Mutating a nanobody against a bacterial tRNA methyltransferase

The target is a putative bacterial tRNA (cytidine(34)-2'-O)-methyltransferase: MERHIVLVEPEIHWNTGNIGRTCLGAGADLHLIKPLGFSLDSSHVKRAGLDYWEKVRLHTWGSFDEFSAKMQNAPDETLLFSKLGARPFWDMPSHMTRLFLVLGAETRGLPQGVLDQYPGNVYHVPITNEIRSLNLSTTAGIVLYESMRGLPPGHAWK

The starting nanobody, numbered sequentially along its chain, is: QVQLVESGGGLVQAGGSLRLSCAASGNFLGIYLRGWYRQTPGSQRELVATIEYENGEFAGNTNYVDSVKGRFTISGDNAKNTVYLQMSSLKPEDTAVYYCNLIEYDEETGDIYAYWGQGTQVTVSS

Modelled complex:
């Protein structure tokens, strides 16, 4: 079972660091699609990821197209998460052997060019009217662990 | 509660220079990041440059999209709550509406807020 978190143009190093810890804990890979709003060489990224950051299975890409060309992510393996998604996240396929969970920038969401490539696979995390949105790291954790509910990972769990 | 005003746009010949300014005013909760973005008709906004805050002041950490590295410089003046984008060696493909933004972090709630200016046009003639 492979799970991949894909952050497209993330802006805030704290969220990326926290998501990296979540990926490591879930046995998932983390992909960052440039441009980033922060420098990966910054001590701020390392502080946000604590001592886990160096263990994260991290991949960086110059564009989403570069990522897709290399990873060969099929449409049925690629789920996009956006407030505009027509389907709630709990309707996602969780039995797939490989999934890419694609999330956008904290303040700008997903680029339209990415959304247009996967029009039937856009999901949202339902929220009440009391808030405008969830933090990106919270959303990433929710959708990552939901994606694993169908099959246990091959790792030992606590 | 935060307002951003851009200035310094205009028409310039290729190879020329411009300096954009973005003054911020209002009641701040805690500034985390300032940035410049640009947009052409029919496209989404793209990142140009960012500069980080630390302890309420510009920290000096900067980030640039590859297409502008070595030609553009972001800087800030904390006393004026103003960020600048110094643009040099301008090319026709730099023609766009340039927007500044400000990202706030609320220490009590952990919430992140983004504010945008109205934009300033930069036109680079060949």
């Amino acid at each position: 079972m492979e799970r991949h978190i894909v952050l497209v143009e993330p802006e805030i190093h704290w969220n990326t660091g926290n998501i990296g810890r979540t990926c490591l804990g879930a046995g998932a890979d983390l992909h960052l699609i440039k441009p980033l709003g922060f420098s990966l060489d910054s001590s701020h990224v390392k502080r946000a990821g604590l001592d886990y950051w160096e263990k994260v299975r991290l991949h960086t890409w110059g564009s989403f197209d570069e990522f897709s060309a290399k990873m060969q992510n099929a449409p049925d393996e690629t789920l996009l998460f956006s407030k505009l998604g027509a389907r709630p996240f709990w309707d996602m396929p969780s039995h797939m052997t490989r999934l890419f969970l694609v999330l956008g920038a904290e303040t700008r969401g997903l680029p339209q060019g990415v959304l247009d490539q996967y029009p039937g696979n856009v999901y949202h995390v339902p929220i009440t009217n009391e808030i405008r949105s969830l933090n990106l790291s919270t959303t990433a954790g929710i959708v990552l662990y939901e994606s694993m509910r169908g099959l246990p990972p091959g790792h030992a769990w606590k | 509660q935060v307002q951003l005003v851009e200035s310094g746009g205009g028409l310039v010949q290729a190879g020329g220079s411009l300096r954009l300014s973005c003054a911020a005013s209002g009641n701040f909760l805690g500034i985390y990041l300032r940035g410049w973005y640009r947009q052409t008709p029919g496209s989404q906004r793209e990142l140009v440059a960012t500069i980080e805050y630390e302890n309420g002041e510009f920290a000096g950490n900067t980030n640039y999209v590859d297409s502008v590295k070595g030609r553009f410089t972001i800087s800030g003046d904390n006393a004026k709550n103003t960020v600048y984008l110094q643009m040099s060696s301008l090319k026709p493909e730099d023609t766009a509406v340039y927007y500044c933004n400000l990202i706030e972090y609320d220490e009590e709630t952990g919430d992140i807020y983004a504010y945008w200016g109205q934009g300033t046009q930069v036109t680079v003639s060949s």

Nothing here is measured in an experiment: all structures and effects on binding are computational predictions.

According to the structural model, the CDR3 mutant I112V/A114G binds about as well as the template, the best design so far and for now the starting nanobody. Ile112 packs against the target's Ile12. The shorter valine keeps that contact, adds the target's Glu106 and Thr107, and hydrogen bonds through its backbone to the target's Arg132. Nanobody position 114 only grazes Thr107, whether alanine or glycine. Elsewhere, the nanobody's Ile103 picks up the target's Glu11, and its Gly110 backbone bonds to the target's Asn135. The extra contacts bring no clear gain, so the template stays.

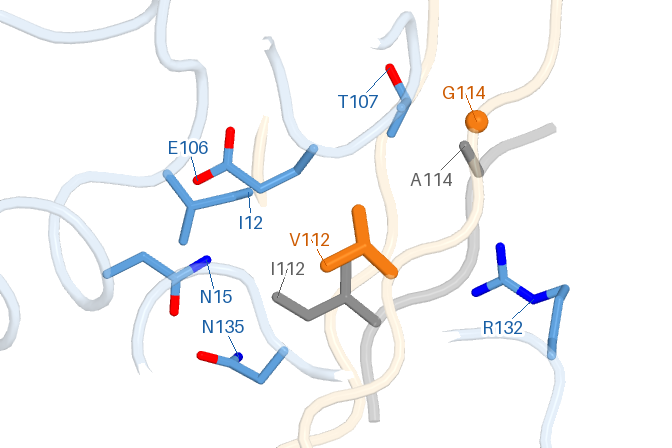
I112V/A114G, with the old side chains in gray, the new ones in orange, and target residues including Ile12, Glu106, Thr107 and Arg132 in blue. Throughout, dashed lines are the polar contacts of just the one model drawn; the text goes by what most predictions agree on, which may be fewer bonds.

From what the model says, Y105D likely diminishes binding. Tyr105, in CDR3, rests against Trp14 on a target helix, whereas the aspartate cannot be placed with confidence. A short, negatively charged side chain is probably a poor partner for the broad indole ring of tryptophan. The mutation is dropped.

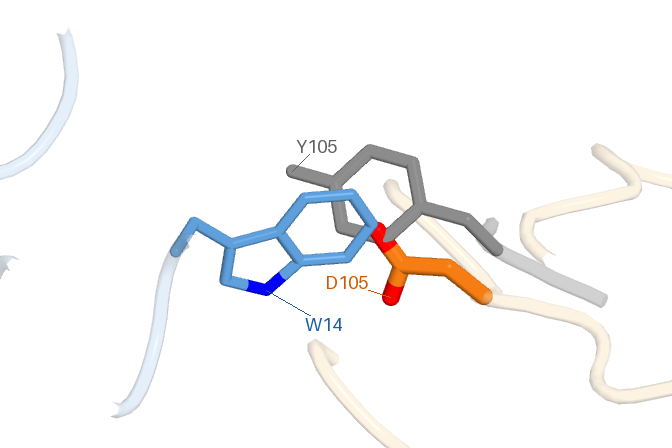
Y105D beside the target's Trp14.

Set against the template, the L33Y mutant is predicted to be a roughly equivalent binder. Leu33, in CDR1, only brushes the target's Glu11 and Gly37. Tyrosine packs against the target's Ile12, His13 and Phe38 and hydrogen bonds to His13, including its backbone, while the nanobody's Glu54 settles against the target's His44. It looks like a richer interface, but the contacts do not explain why it fares no better. The template is unchanged.

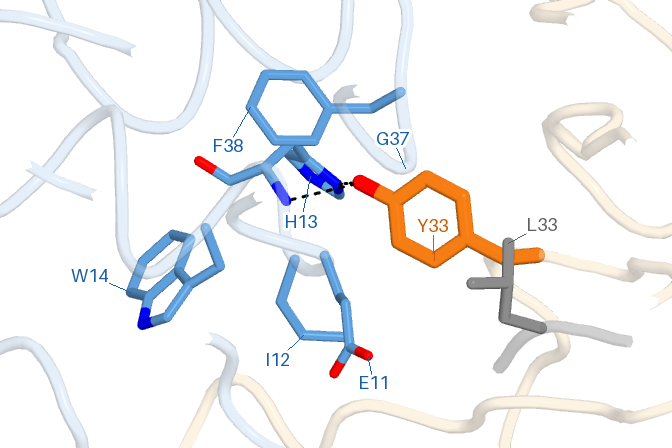
L33Y among the target's Glu11, Ile12, His13, Gly37 and Phe38.

In the L33F/I103V mutant, predicted recognition of the target is poorer. Phenylalanine turns the light touch of Leu33 into packing against the target's Glu11 and Ile12. In CDR3, Val103 skims the target's Ile12, as isoleucine does, and also Thr107, and the nanobody's Gly110 gains a backbone bond to the target's Asn135. Phenylalanine lacks tyrosine's hydrogen-bonding hydroxyl, which may matter, but either mutation could be responsible. Neither is kept.

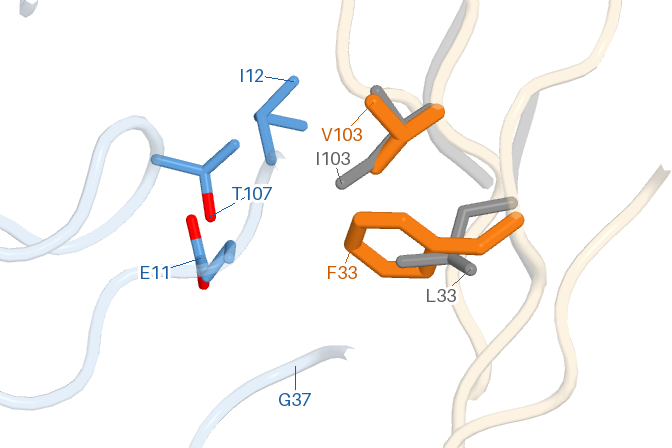
L33F/I103V with the target's Glu11, Ile12, Gly37 and Thr107.

The structural model suggests that Y105R leaves binding essentially unaffected. Where tyrosine packs against the target's Trp14, arginine makes only a glancing contact. Close aromatic packing therefore seems dispensable here. Arginine's length and positive charge may be easier to accommodate near an indole ring than aspartate's short, negative side chain. With nothing gained, Tyr105 remains.

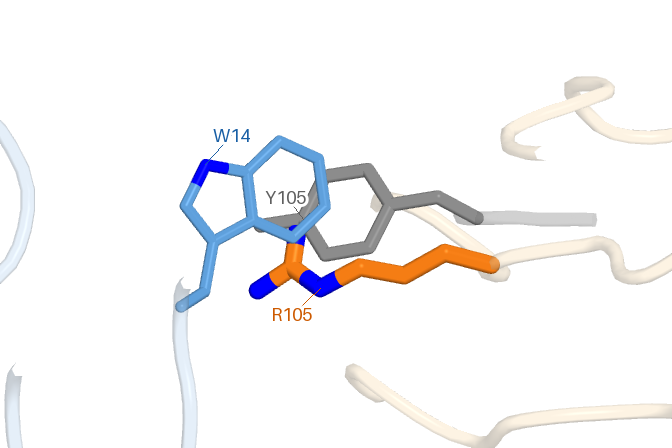
Y105R next to the target's Trp14.

Going by the model, Y32V/I103S likely diminishes binding by a large margin. In the template, Tyr32 of CDR1 lies against the target's His13, and Ile103 of CDR3 lightly touches its Ile12. Neither replacement has a position the model can settle on. Shrinking both side chains plausibly removes too much surface from this patch, although the loss cannot be assigned to either alone. The pair is discarded.

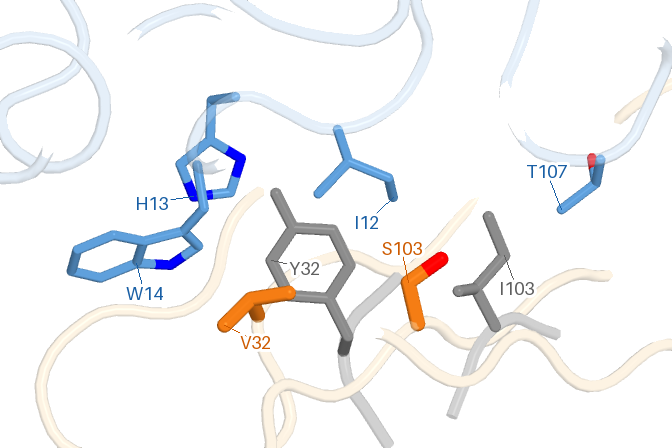
Y32V/I103S facing the target's Ile12, His13, Trp14 and Thr107.

Compared with the template, E54Y is predicted to be a weaker binder. Glu54 sits in CDR2, just within reach of His44 on a target helix, and the tyrosine that replaces it has no reliable placement. Even a light contact may matter: a flexible carboxylate can accept a hydrogen bond from histidine, and a bulky ring may not fit the same spot. Glu54 stays.

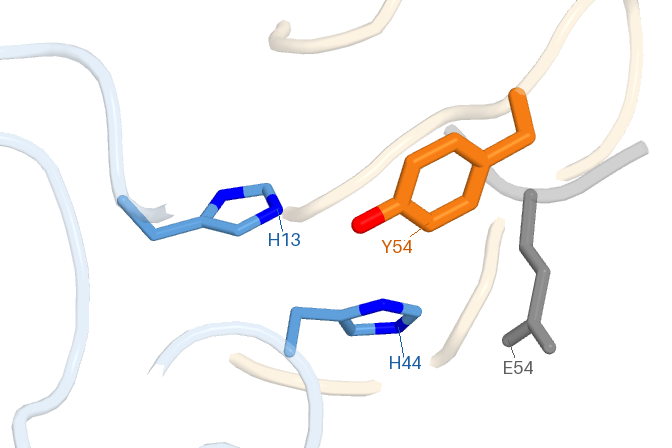
E54Y near the target's His13 and His44.

In the Y32S/Y105W mutant, modelled recognition of the target is largely intact. Ser32 gives up tyrosine's packing on the target's His13 and finds no stable partner. Trp105 packs against the target's Ile12, where Tyr105 meets Trp14. The nanobody's Ile103 and Ile112 also gain contacts with the target's Glu11 and Glu106, respectively. These CDR3 gains may offset the loss in CDR1, so Tyr32 is not indispensable in every setting. The template stands.

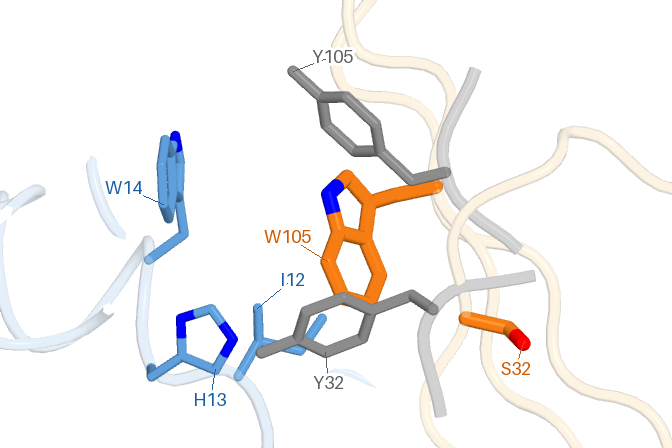
Y32S/Y105W with the target's Ile12, His13 and Trp14.

According to the structural model, L33Q increases binding to the target. In place of leucine's faint contacts with the target's Glu11 and Gly37, glutamine hydrogen bonds to the Gly37 backbone. A glycine in a loop leaves its backbone accessible, and a long side chain ending in an amide is well suited to reach it. That specific bond seems more useful than the broader contacts of the aromatic rings tried here, even though the nanobody's Ile112 loses its packing on the target's Ile12. L33Q becomes the template.

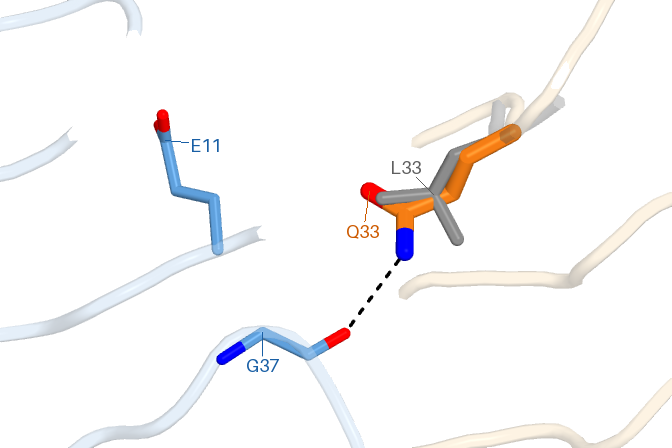
L33Q alongside the target's Glu11 and Gly37.

From what the model says, I112V/Y113D likely enhances binding further. In the new template, Ile112 packs against the target's Glu106, while valine reaches Ile12 and Thr107 as well. Its CDR3 neighbor Tyr113 lies against the target's Arg132, and aspartate replaces that packing with a salt bridge. The gain comes despite losses elsewhere: the nanobody's Tyr37 no longer hydrogen bonds to the target's Glu11, and its Asn63 and Ile103 leave the target's Gly37 and Ile12, respectively. Pairing opposite charges is an appealing explanation, but neither mutation is tested alone. Both join the template.

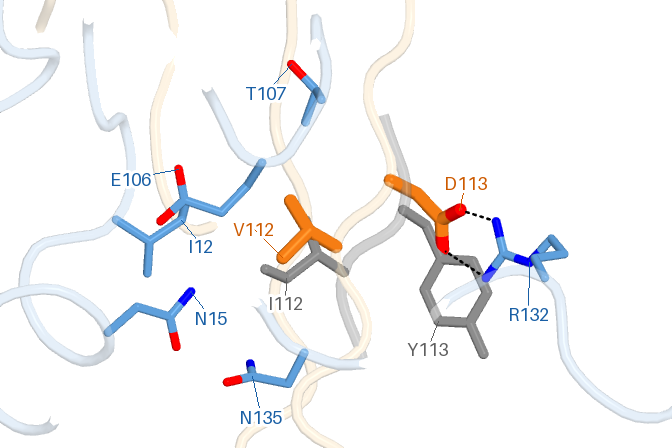
I112V/Y113D with the target's Ile12, Glu106, Thr107 and Arg132.

Set against this template, the A114L mutant is predicted to be a much weaker binder. Ala114, in CDR3, now packs against Thr107 in a target loop, and so does leucine, so the contacts alone do not explain the drop. One possibility is that there is room for only a small side chain, which would fit the earlier tolerance of glycine alongside I112V. Alanine is retained.

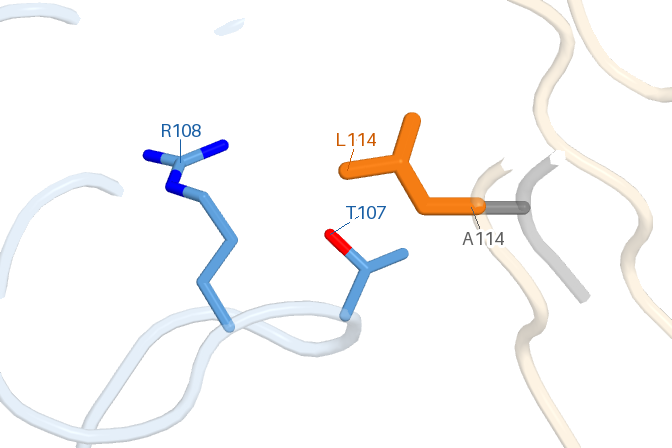
A114L beside the target's Thr107 and Arg108.

In the CDR1 mutant F28I/Y32K, predicted recognition of the target is poorer. Nanobody position 28 makes no lasting contact with either side chain. Tyr32, however, is by now well embedded, packing against the target's Ile12, His13 and Trp14 and hydrogen bonding to His13 and to the backbones of Glu11 and His13. Lysine keeps none of this. The nanobody's Gln33 gains a bond to the target's Glu11 backbone, its Thr50 packs on Gly37, and its Glu107 bonds to Trp14, but these do not compensate. Losing the tyrosine is the likelier cause, though F28I could contribute. Both are left behind.

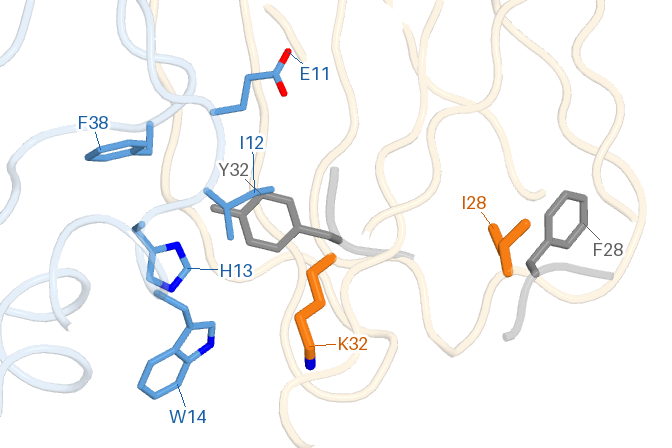
F28I/Y32K with the target's Glu11, Ile12, His13, Trp14 and Phe38.

The structural model indicates that V112W decreases binding to the target. Tryptophan meets the same target residues as valine, Ile12, Glu106 and Thr107, and adds a backbone hydrogen bond to Arg132. The nanobody's Gln44, Ile103 and Trp116 gain packing on the target's Gln112, Thr107 and Arg108, respectively, while its Tyr32 loses Trp14. The contacts offer no clear reason for the decline, although the large ring may nudge the nanobody into a less favorable position. Val112 stays.

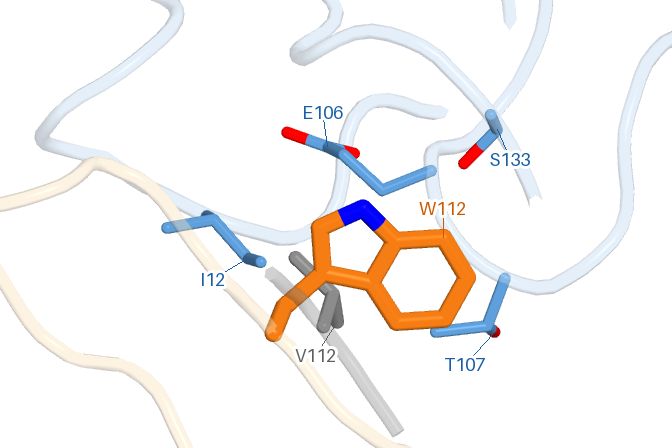
V112W among the target's Ile12, Glu106, Thr107 and Ser133.

Going by the model, G110R likely has little effect on binding. Gly110, in CDR3, hydrogen bonds to the target's Asn135 through its backbone, and arginine does the same. A backbone interaction can survive a very different side chain, and this one adds no contact of its own. The template keeps glycine.

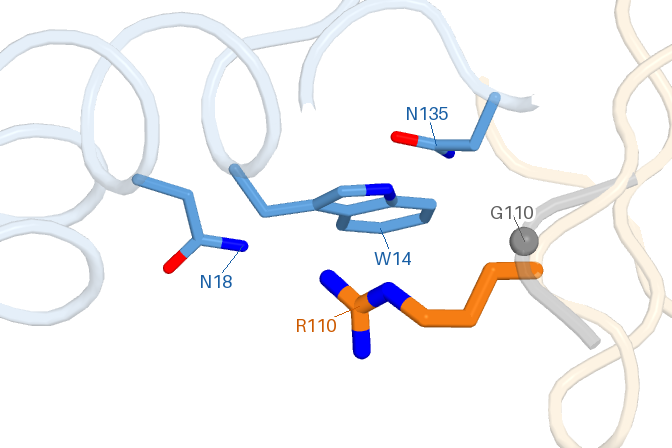
G110R near the target's Trp14, Asn18 and Asn135.

Compared with the template, the G30N mutant is predicted to be a stronger binder. Neither glycine nor asparagine at this CDR1 position steadily touches the target, and the nanobody's Tyr32 even loses its packing on the target's Trp14. The contacts therefore do not account for the gain. Asparagine is less flexible than glycine and might steady the loop carrying Tyr32 and Gln33, but that is conjecture. G30N is carried into the template.

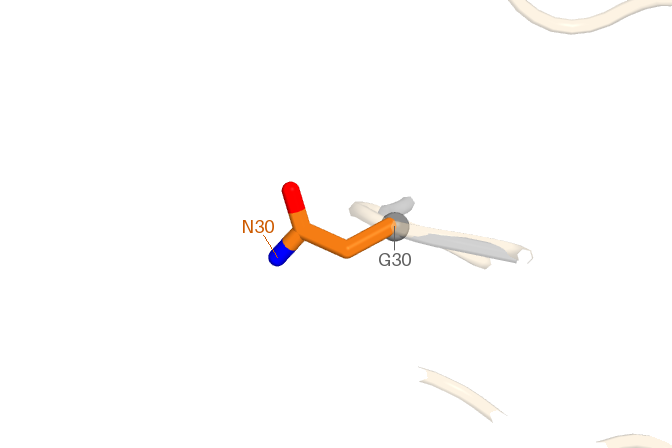
G30N, with no target residue close enough to be drawn.

In the G110P mutant, modelled recognition of the target is poorer. Proline preserves glycine's backbone bond to the target's Asn135, and the nanobody's Tyr32 regains the target's Trp14. Over in CDR2, however, Glu54 loses both its hydrogen bond and its packing with the target's His44. Since arginine is tolerated at position 110, the trouble may be proline's rigid backbone, which could reshape CDR3 and shift the whole nanobody. The mutation is not kept.

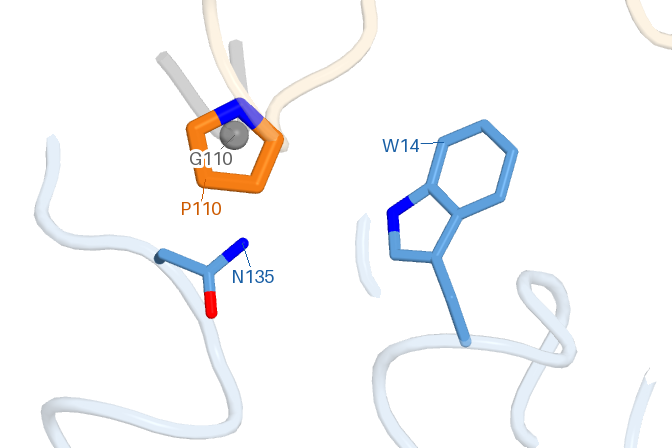
G110P with the target's Trp14 and Asn135.

According to the structural model, Q33L, which restores the original leucine, sharply decreases binding. Leucine packs against the target's Gly37, but its side chain cannot make glutamine's hydrogen bond to that backbone. The nanobody's Tyr105 also loses a hydrogen bond to the target's Asn15. With the same swap now tested in both directions, the polar bond looks more valuable than nonpolar packing on Gly37. Gln33 stays.

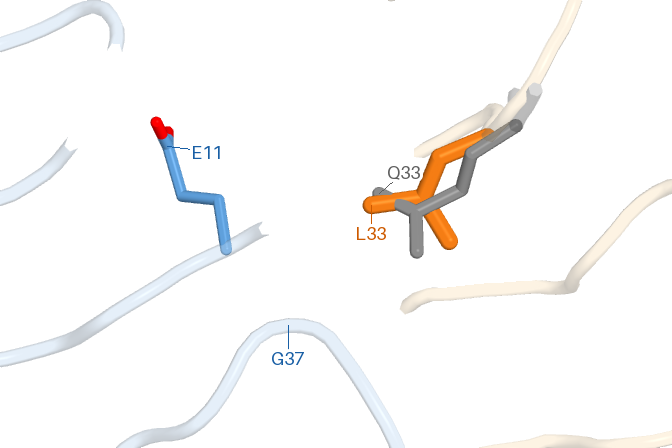
Q33L beside the target's Glu11 and Gly37.

The best design overall is G30N/L33Q/I112V/Y113D, which has a confidently modelled interface and is predicted to bind far better than the starting nanobody: QVQLVESGGGLVQAGGSLRLSCAASGNFLNIYQRGWYRQTPGSQRELVATIEYENGEFAGNTNYVDSVKGRFTISGDNAKNTVYLQMSSLKPEDTAVYYCNLIEYDEETGDVDAYWGQGTQVTVSS

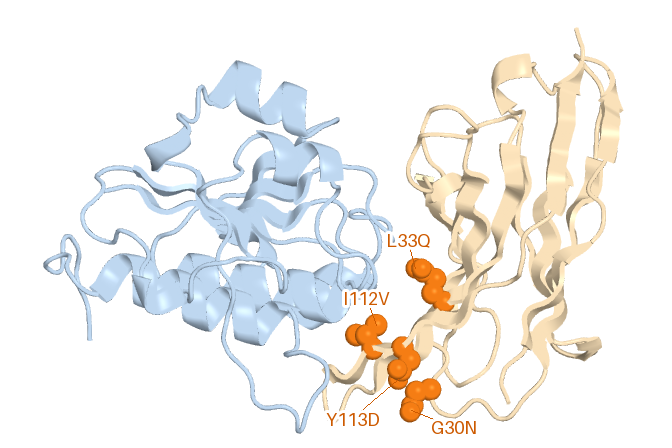
The whole final complex, with the target in pale blue, the nanobody in pale orange, and the side chains that differ from the start as orange spheres.

For this target, the predictions favor hydrogen-bonding partners for the loop backbone at Leu36 and Gly37. The nanobody's Gln33 is the best-supported choice, joined at Gly37 by Thr50 and at Leu36 by Asn63. On the framework, Leu47 and Val65 cover the target's Pro35, Tyr37 meets its Arg108, and Gln44 meets its Pro111, though none of these is tested by mutation.

Around the target's Ile12, His13 and Trp14, the models favor rings that both pack and hydrogen bond, namely the nanobody's Tyr32 and Tyr105, with some tolerance for arginine or tryptophan at 105. Acidic nanobody side chains suit the target's His44 (Glu52 and Glu54) and Arg132 (Asp113). Compact Val112 and Ala114 fit against the target's Thr107, while nanobody position 110 needs a backbone that can reach Asn135 without the constraint of proline. Asparagine is favored at 30 despite making no steady contact.

The predictions argue against leucine at nanobody position 33, tyrosine at 54, aspartate at 105, bulky side chains at 112 or 114, and shrinking 32 and 103 together. Extra contacts alone often bring no predicted gain here, so the better guide is to match each side chain's size and polarity to the patch it faces.